Student: The target is an HPt domain-containing protein from Spiribacter, possibly just one domain of it: MNADDFDKEAGLACVEGDEALYEAVLTVFHQQITEEFAELPAALRDGRDAPVARQVHTLKGSAGSVGAKRLEAAASAIDRRLKADQWPLEEALIDELDAALRSAAESLRPMI

The starting binder is a nanobody, numbered sequentially along its chain: EVQLVESGGGLVQAGGSLRLSCVASGIDIDDNLLAWYRQPPGNERDWVATILGGSTEIADSVKGRFTVSRDNAKNTLYLQMNSLEPEDTATYYCWDRDGVIWGQGTLVTVSS

The two are predicted to dock like this:
Amino acid sequence: MNADDFDKEAGLACVEGDEALYEAVLTVFHQQITEEFAELPAALRDGRDAPVARQVHTLKGSAGSVGAKRLEAAASAIDRRLKADQWPLEEALIDELDAALRSAAESLRPMI
Amino acid sequence: EVQLVESGGGLVQAGGSLRLSCVASGIDIDDNLLAWYRQPPGNERDWVATILGGSTEIADSVKGRFTVSRDNAKNTLYLQMNSLEPEDTATYYCWDRDGVIWGQGTLVTVSS
């Protein structure tokens, strides 16, 4: 697990040190980012939409729950813009989200 | 204030089924990391099931017999327990990442 993508101590703290739960949470998180959120960067480029904004908010919370700090930061930056009605989004924010999603998925692949 | 209240426990014969509920107040469970734990008499709490977004993971010891779900409209997490065995006897607790306090739990007793 890449330390730049994941802070294991922060993730374990979110589950009160329970390693079995943490491993299960990483498994469901990998499914979430590779399935539910796979198309999120493309959707953000297509336009402002309430379902897409909800997905960003959810991703921010999920990433925080597992210690995925790069991905959490990328989602948070976009979430703040959407909540402030700041549109269009900078392409760099969407590019960073896309890169963070891909890096997180690769970091988790050996563990599942 | 945040509360998690478990219910649905009771005495059941081996092979039977029970559905446990966990009603949350003070927080929304929508898109949160949620889990079920159990504590057999005289033993430590063990992780049982988790849900994050639309993805679930079940502990190997109960996989195929237990499922986890939630109803966001009712702010309620569920654990469906089928094909119960005496070894499933425990106090069952729900857990939410944002909830800090364990509730009193709900006792499940499975008789031979």
């Amino acid at each position: 697990m890449n330390a730049d993508d994941f802070d294991k101590e922060a993730g374990l703290a979110c589950v009160e040190g329970d390693e079995a739960l943490y491993e299960a949470v990483l498994t469901v998180f990998h499914q979430q980012i590779t399935e539910e959120f796979a198309e999120l960067p493309a959707a953000l480029r297509d336009g402002r939409d309430a379902p897409v904004a909800r997905q960003v908010h959810t991703l921010k919370g999920s990433a925080g729950s597992v210690g995925a700090k790069r991905l959490e930061a990328a989602a948070s930056a976009i979430d703040r813009r959407l909540k402030a009605d700041q549109w269009p989004l900078e392409e760099a924010l969407i590019d960073e989200l896309d890169a963070a999603l891909r890096s997180a998925a690769e970091s988790l692949r050996p563990m599942i | 204030e945040v509360q998690l209240v478990e219910s649905g426990g009771g005495l059941v014969q081996a092979g039977g089924s029970l559905r446990l509920s966990c009603v949350a107040s003070g927080i929304d469970i929508d898109d949160n990391l949620l889990a079920w734990y159990r504590q057999p008499p005289g033993n430590e709490r063990d992780w049982v099931a988790t849900i994050l977004g639309g993805s679930t993971e079940i502990a190997d010891s109960v996989k195929g017999r237990f499922t986890v779900s939630r109803d966001n409209a009712k702010n309620t997490l569920y654990l469906q327990m089928n094909s119960l065995e005496p070894e499933d006897t425990a106090t069952y607790y729900c857990w939410d990442r944002d909830g800090v306090i364990w509730g009193q739990g709900t006792l499940v007793t499975v008789s031979s």

How does it sit?

Tutor: It lies against a largely helical surface. Its CDR1 reaches the target's Val25, Thr58 and Ser65, and CDR2 covers Leu21, Ala24, Val28, Gln31 and Ser62. CDR3 meets Cys14, Val15, Glu16, Leu21 and Ser65, while the framework touches Asp18, Leu21 and Ala24. Every structure and outcome here is computed, and none has been tested experimentally. Each design is compared with the incumbent, the best so far. Mutated residues are always the binder's, and their contact partners the target's.

Student: In CDR3, Trp95 packs against Cys14, Val15 and Leu21 and hydrogen-bonds to Glu16, while Val100 grazes Glu16. Could lysine in place of Trp95, with histidine in place of Val100, tighten the hold?

Tutor: No, the predicted hold is far looser, with no reliable pose. Losing the broad tryptophan ring is the likelier cause, though the two mutations aren't separated here.

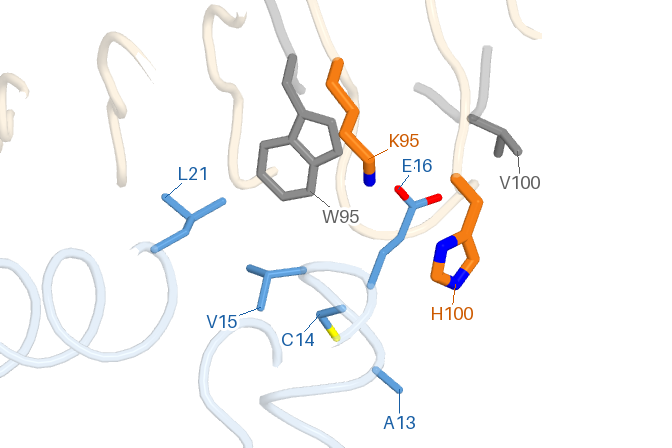
Lysine at 95 and histidine at 100 near the target's Cys14, Val15, Glu16 and Leu21, with old side chains gray, new ones orange and target residues blue. Here and below, any dashes link polar atoms that lie close in one sampled model; the text follows the consensus of the predictions, so the two can differ.

Student: Is binding diminished with just arginine in place of Val100, at the edge of Glu16?

Tutor: No, predicted binding is about the same. Arginine only brushes Ala13, Cys14 and Glu16, and the binder's Trp95 now packs on Glu16 instead of hydrogen-bonding. Position 100 seems too peripheral to gain from the opposite charge.

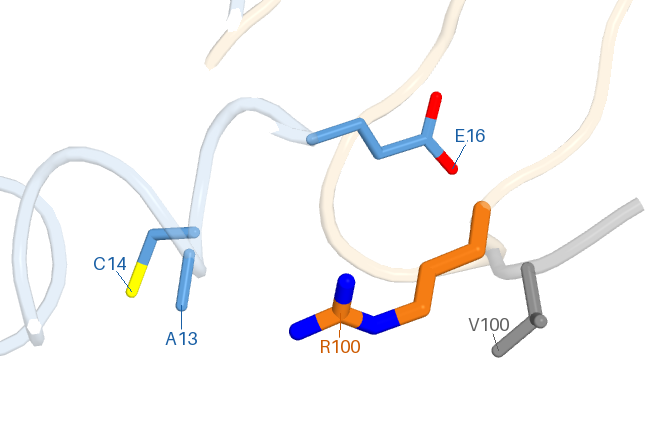
Arginine at 100 with the target's Ala13, Cys14 and Glu16.

Student: What happens with leucine in place of Trp95, the ring against Cys14, Val15, Glu16 and Leu21?

Tutor: Predicted binding drops steeply, and the pose becomes uncertain. Being hydrophobic is apparently not enough: leucine lacks tryptophan's wide, flat surface and its hydrogen-bond donor.

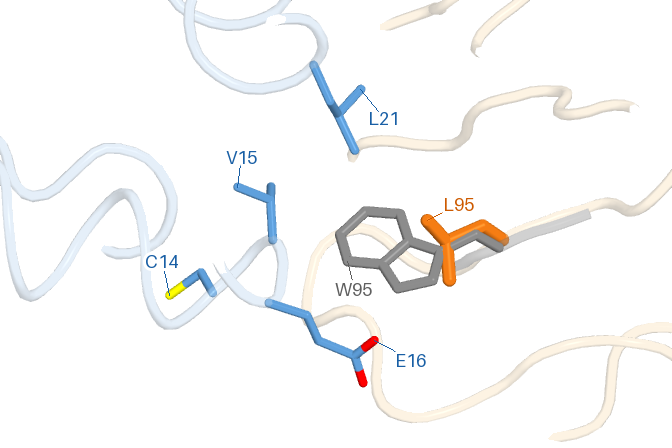
Leucine at 95 with the target's Cys14, Val15, Glu16 and Leu21.

Student: Leu52 in CDR2 rests on Val28 and Ser62. Does tryptophan in place of Leu52, with lysine in place of the peripheral Val100, reduce binding?

Tutor: No, predicted binding increases, and this becomes the incumbent. Trp52 keeps both contacts and adds Val25, Phe29 and Val66, although the binder's Asp31 and Trp95 lose their hydrogen bonds to Thr58 and Glu16. Lys100 makes no lasting contact, so the gain probably comes from the larger ring filling a hydrophobic patch.

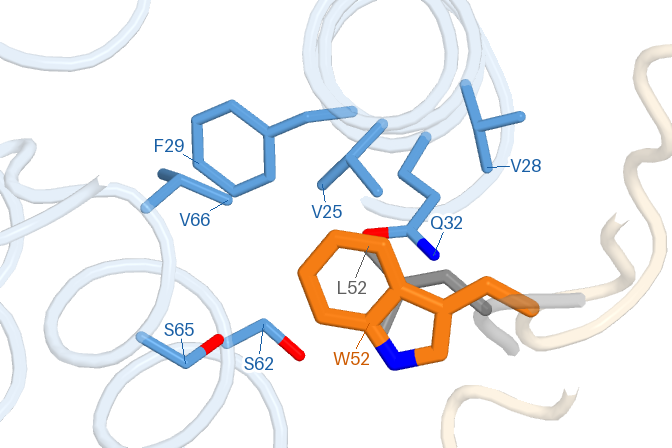
Tryptophan at 52 among the target's Val25, Val28, Phe29, Ser62 and Val66.

Student: Arg97 in CDR3 packs on Cys14 and hydrogen-bonds to Ser65. Could asparagine in place of Arg97 give a tighter hold?

Tutor: No, the modelled hold stays similar, so arginine remains. Asparagine hydrogen-bonds to the Cys14 backbone and touches Val15, while the binder's Trp95 loses Val15 and Leu21. The gains and losses may cancel.

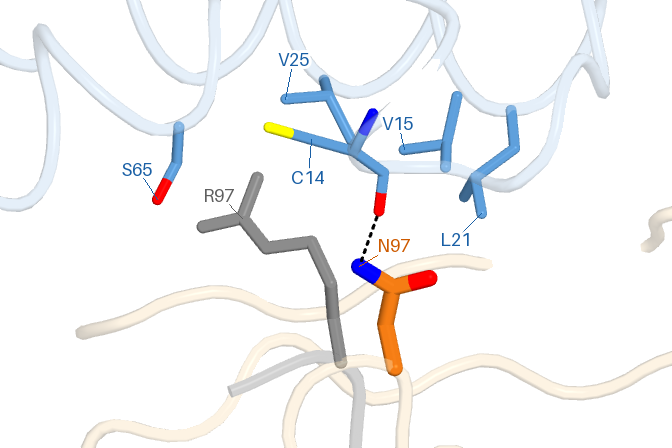
Asparagine at 97 with the target's Cys14, Val15 and Ser65.

Student: In CDR2, Thr50 touches Leu21, Trp52 fills that patch, and Glu57 lies on Ala24, Thr27 and Val28. Is binding diminished with tryptophan in place of Thr50, glutamine in place of Trp52 and tyrosine in place of Glu57?

Tutor: Yes, greatly in the prediction, and no dependable pose emerges. Polar glutamine may suit the patch poorly, but added bulk at 50 or 57 could also be responsible.

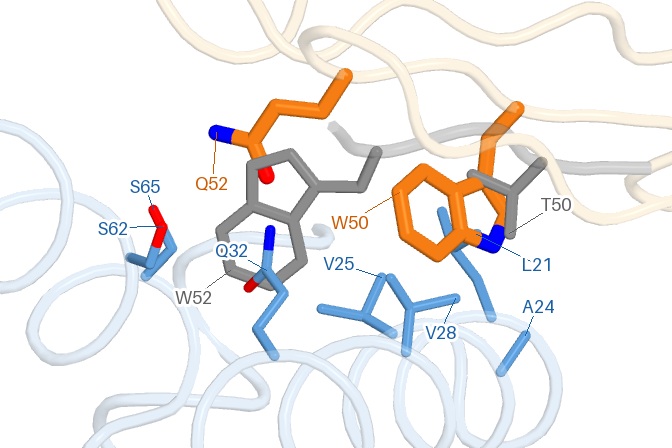
Tryptophan at 50 and glutamine at 52 near the target's Leu21, Val25 and Val28.

Student: Ser55 in CDR2 touches Val28 and hydrogen-bonds to Gln31. What happens with proline in place of Ser55?

Tutor: Predicted binding increases, making this the incumbent. Proline gives up the hydrogen bond but packs against Val28, Gln31 and Gln32. Its nonpolar ring may fit the helix surface better, and may also stiffen the loop.

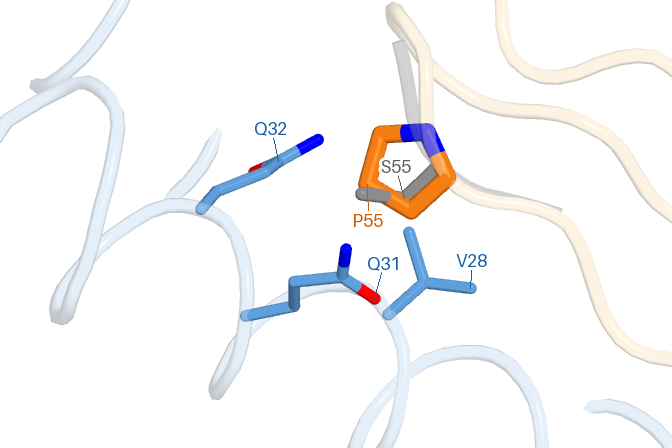
Proline at 55 with the target's Val28, Gln31 and Gln32.

Student: Asp28 and Asp31 in CDR1 have no steady partners, and Glu57 touches Ala24 and Thr27. Do threonine in place of Asp28, glycine in place of Asp31 and aspartate in place of Glu57 reduce binding?

Tutor: No, computed binding holds, and the incumbent stays. The CDR1 positions remain out of contact and the shorter acid reaches the same partners, so little changes at the interface.

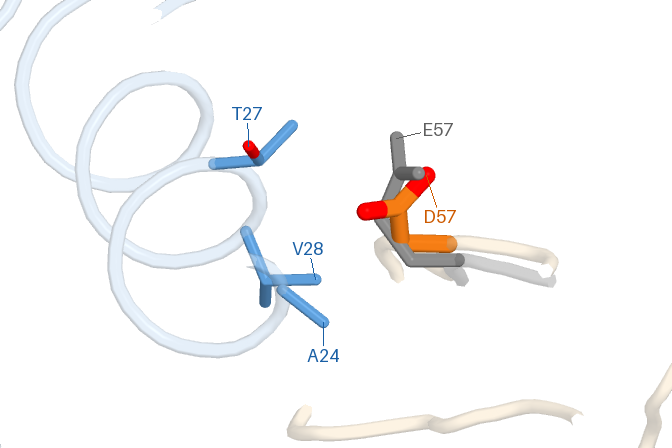
Aspartate at 57 with the target's Ala24, Thr27 and Val28.

Student: Pro55 lies on Val28, Gln31 and Gln32, and Arg97 meets Cys14 and Ser65. Could serine in place of Pro55, with tryptophan in place of Arg97, tighten the hold?

Tutor: No, the expected hold is much looser, without a trustworthy pose. Serine undoes an earlier gain, but it allowed a pose before, so I suspect the rigid bulk at 97 as well.

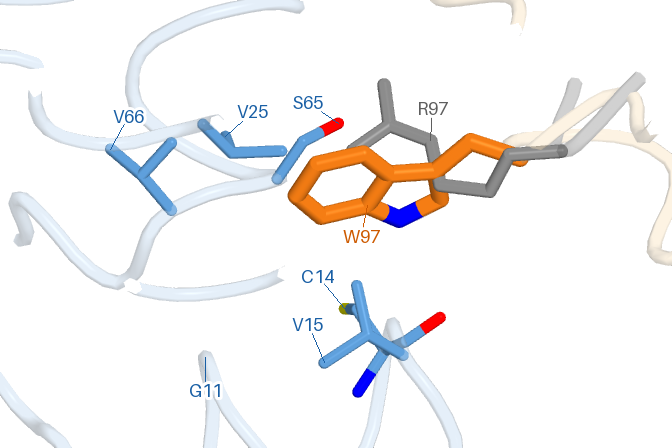
Tryptophan at 97 near the target's Cys14, Val15 and Ser65.

Student: Gly53 in CDR2 just skims Gln32. Is binding diminished with aspartate in place of Gly53?

Tutor: Yes, the predicted loss is large. Aspartate lands close to Glu36, and the negative charges probably repel. The loop may also miss glycine's backbone freedom.

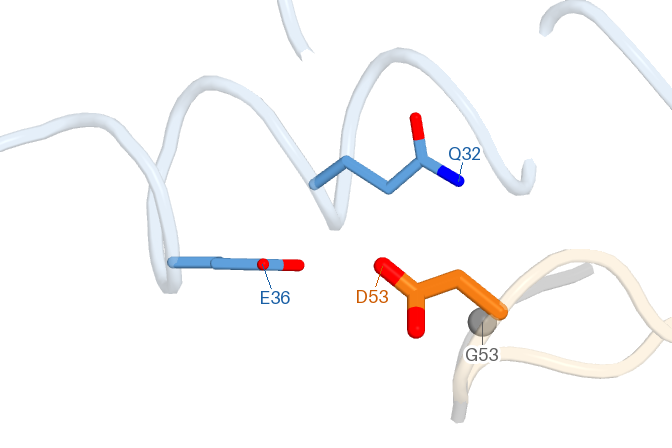
Aspartate at 53 with the target's Gln32 and Glu36.

Student: Thr50 touches Leu21, and Glu57 touches Ala24 and Thr27. Trp52, in its patch, now also packs on Gln32 and hydrogen-bonds to it through the backbone. What happens with arginine in place of Thr50, phenylalanine in place of Trp52 and threonine in place of Glu57?

Tutor: Predicted binding falls sharply, leaving no clear placement. A long, charged side chain beside hydrophobic Leu21 is a plausible problem, but this design can't apportion the loss.

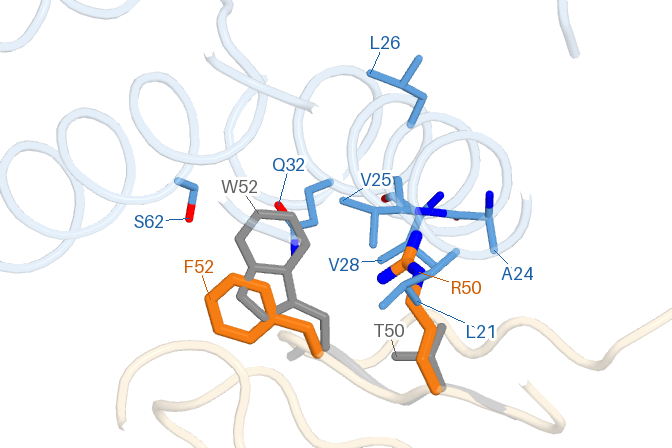
Arginine at 50 and phenylalanine at 52, laid onto the incumbent's pose near the target's Leu21, Val25 and Val28.

Student: Does phenylalanine in place of Trp52, within that same patch, reduce binding by itself?

Tutor: Yes, it reduces predicted binding, though less severely. Phenylalanine keeps Val25, Val28, Ser62 and the backbone bond, and touches Ser65, but no longer packs on Phe29, Gln32 or Val66. The smaller ring seems to underfill the site.

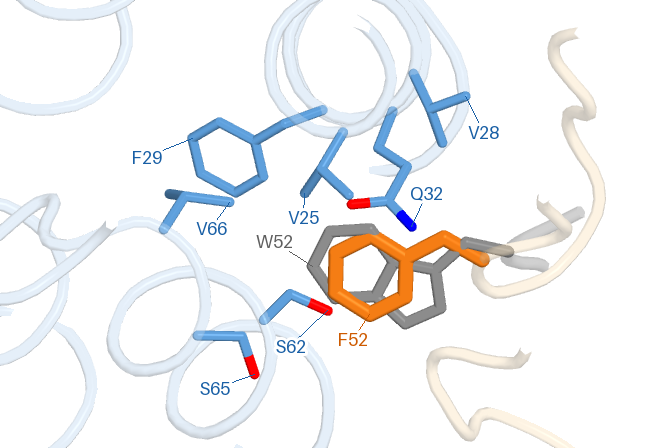
Phenylalanine at 52 among the target's Val25, Val28, Phe29, Ser62 and Val66.

Student: Pro55 covers Val28, Gln31 and Gln32, Glu57 touches Ala24 and Thr27, and neighbouring Ile58 has no steady partner. Could phenylalanine in place of Pro55, aspartate in place of Glu57 and valine in place of Ile58 tighten the hold?

Tutor: Yes, the predicted hold is tighter, and all three mutations enter the incumbent. Phe55 keeps proline's partners and extends along the helix to Glu35. Asp57 touches only Ala24 and Val58 stays out of contact, so the ring is the likeliest contributor, though it isn't tested alone.

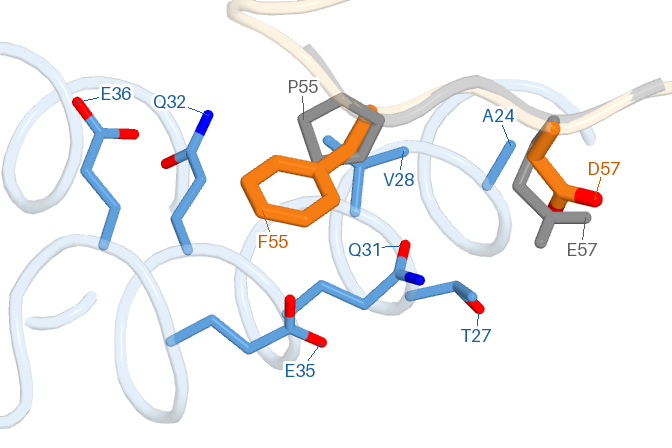
Phenylalanine at 55 and aspartate at 57 with the target's Ala24, Val28, Gln31, Gln32 and Glu35.

Student: Leu33 in CDR1 packs on Val25, Thr56 in CDR2 grazes Val28 and Gln31, and Asp57 touches Ala24. Is binding diminished with phenylalanine in place of Leu33, arginine in place of Thr56 and serine in place of Asp57?

Tutor: Yes, severely in the prediction, and the binder has no convincing pose. Phenylalanine might crowd Val25, but there are no contacts to show which mutation matters.

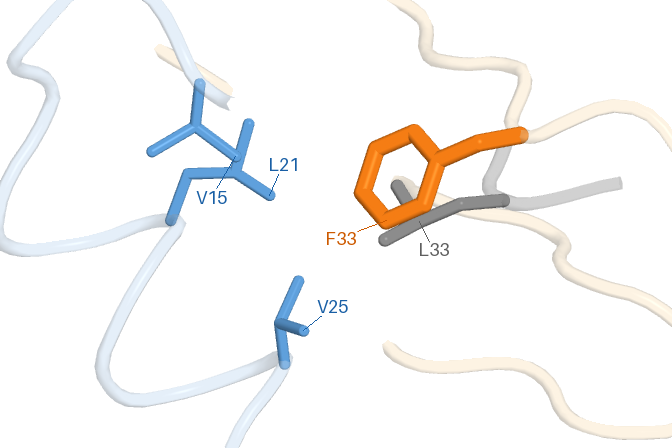
Phenylalanine at 33 near the target's Val15, Leu21 and Val25.

Student: Asp57 rests on Ala24, while Arg97 touches Cys14 and bonds to Ser65. What happens with threonine in place of Asp57 and lysine in place of Arg97?

Tutor: Predicted binding decreases. Threonine adds Val28, lysine touches Cys14 and Ser65 without the hydrogen bond, and the binder's Thr50 leaves Leu21. Asparagine at 97 lost that bond with no net cost, so the contacts don't fully explain this.

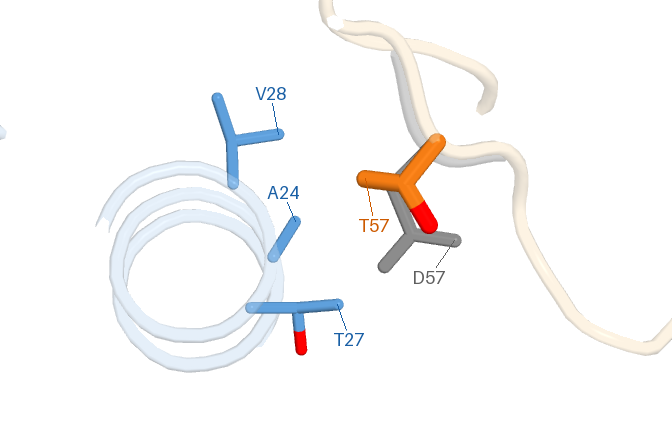
Threonine at 57 with the target's Ala24, Thr27 and Val28.

Student: Asp30 in CDR1 has no steady partner, Trp52 fills its patch, and Asp57 touches Ala24. Do glutamate in place of Asp30, threonine in place of Trp52 and leucine in place of Asp57 reduce binding?

Tutor: Yes, predicted binding drops heavily, with no settled pose. Threonine probably leaves much of the patch empty, although the other mutations may contribute.

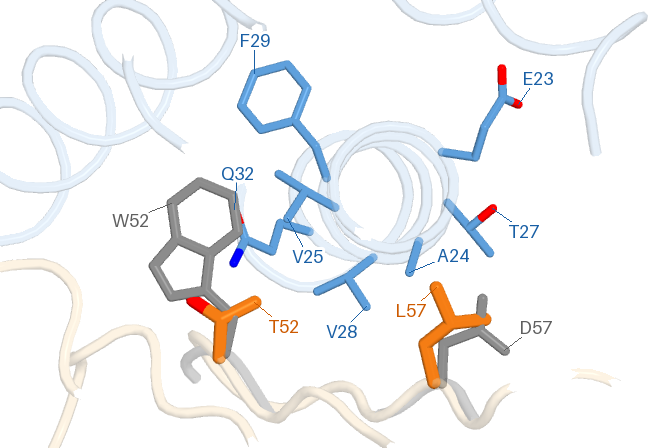
Threonine at 52 and leucine at 57, laid onto the incumbent's pose near the target's Ala24, Val25, Val28 and Phe29.

Student: Trp95 now packs on Glu16 and Leu21. Could lysine in place of Trp95, on its own, tighten the hold?

Tutor: No, the computed hold is far looser and the pose unreliable. Any attraction to Glu16 apparently can't replace the ring's packing, even with the improved CDR2.

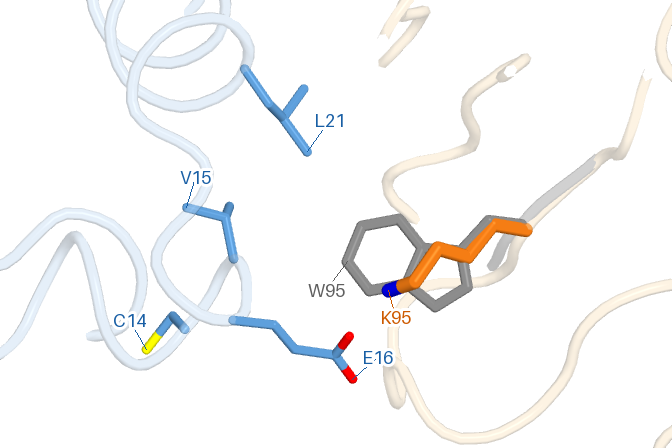
Lysine at 95, laid onto the incumbent's pose near the target's Glu16 and Leu21.

Student: Is binding diminished with tyrosine in place of Trp95, keeping an aromatic ring at the Glu16 and Leu21 site?

Tutor: Yes, predicted binding is far weaker, again without a credible pose. Alongside leucine and lysine, this suggests that tryptophan's particular size and shape matter.

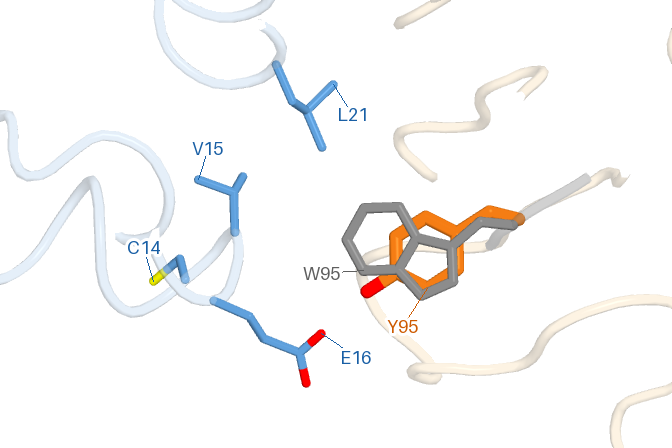
Tyrosine at 95 with the target's Cys14, Val15, Glu16 and Leu21.

Student: Trp52 reaches Phe29 and Val66 within its patch, and Phe55 stretches from Val28 to Glu35. What happens with leucine in place of Trp52 and serine in place of Phe55, the starting residues?

Tutor: Predicted binding decreases greatly. Leucine loses Val25, Phe29 and Val66, and serine loses Gln32 and Glu35. The binder's Asp31 regains its bond to Thr58, but that seems poor compensation for the two rings.

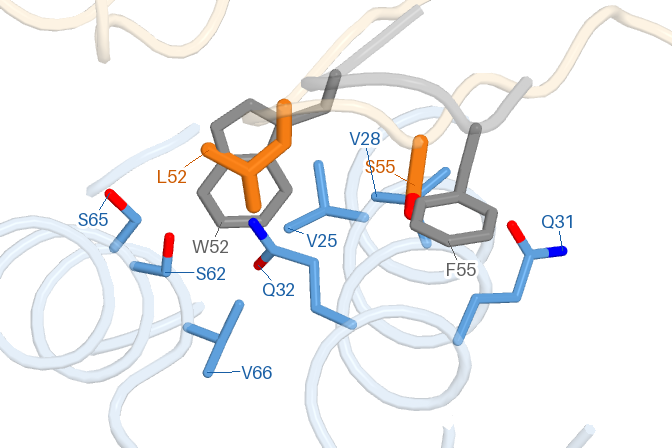
Leucine at 52 and serine at 55 with the target's Val25, Val28, Gln31, Gln32 and Val66.

Student: Which design is best overall?

Tutor: The incumbent carrying Trp52, Phe55, Asp57, Val58 and Lys100, with a confidently modelled interface and far better predicted binding than the start: EVQLVESGGGLVQAGGSLRLSCVASGIDIDDNLLAWYRQPPGNERDWVATIWGGFTDVADSVKGRFTVSRDNAKNTLYLQMNSLEPEDTATYYCWDRDGKIWGQGTLVTVSS

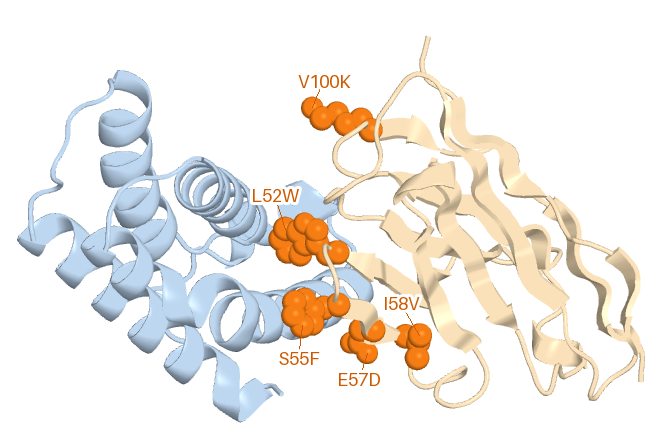
The whole final complex, with the target pale blue, the binder pale orange and side chains that differ from the start as orange spheres.

Student: So what does this target want from a binder?

Tutor: The predictions favor large aromatic side chains at three binder positions: tryptophan at 52 for the target's Val25, Val28, Phe29 and Val66, tryptophan at 95 for Glu16 and Leu21, and probably phenylalanine at 55 along the helix from Val28 to Glu35.

Around them, the binder's Leu33, Trp47 and Thr50 pack against the target, while Tyr37 and Arg97 hydrogen-bond to Asp18 and Ser65. Asparagine also serves at 97, either acid fits at 57, and 28, 31 and 100 appear tolerant.

The predictions argue against shrinking either tryptophan, even to another aromatic, and against an acid at 53 near the target's Glu36. Added bulk at 33, 50 or 97 is suspect too, though it appears only alongside other mutations.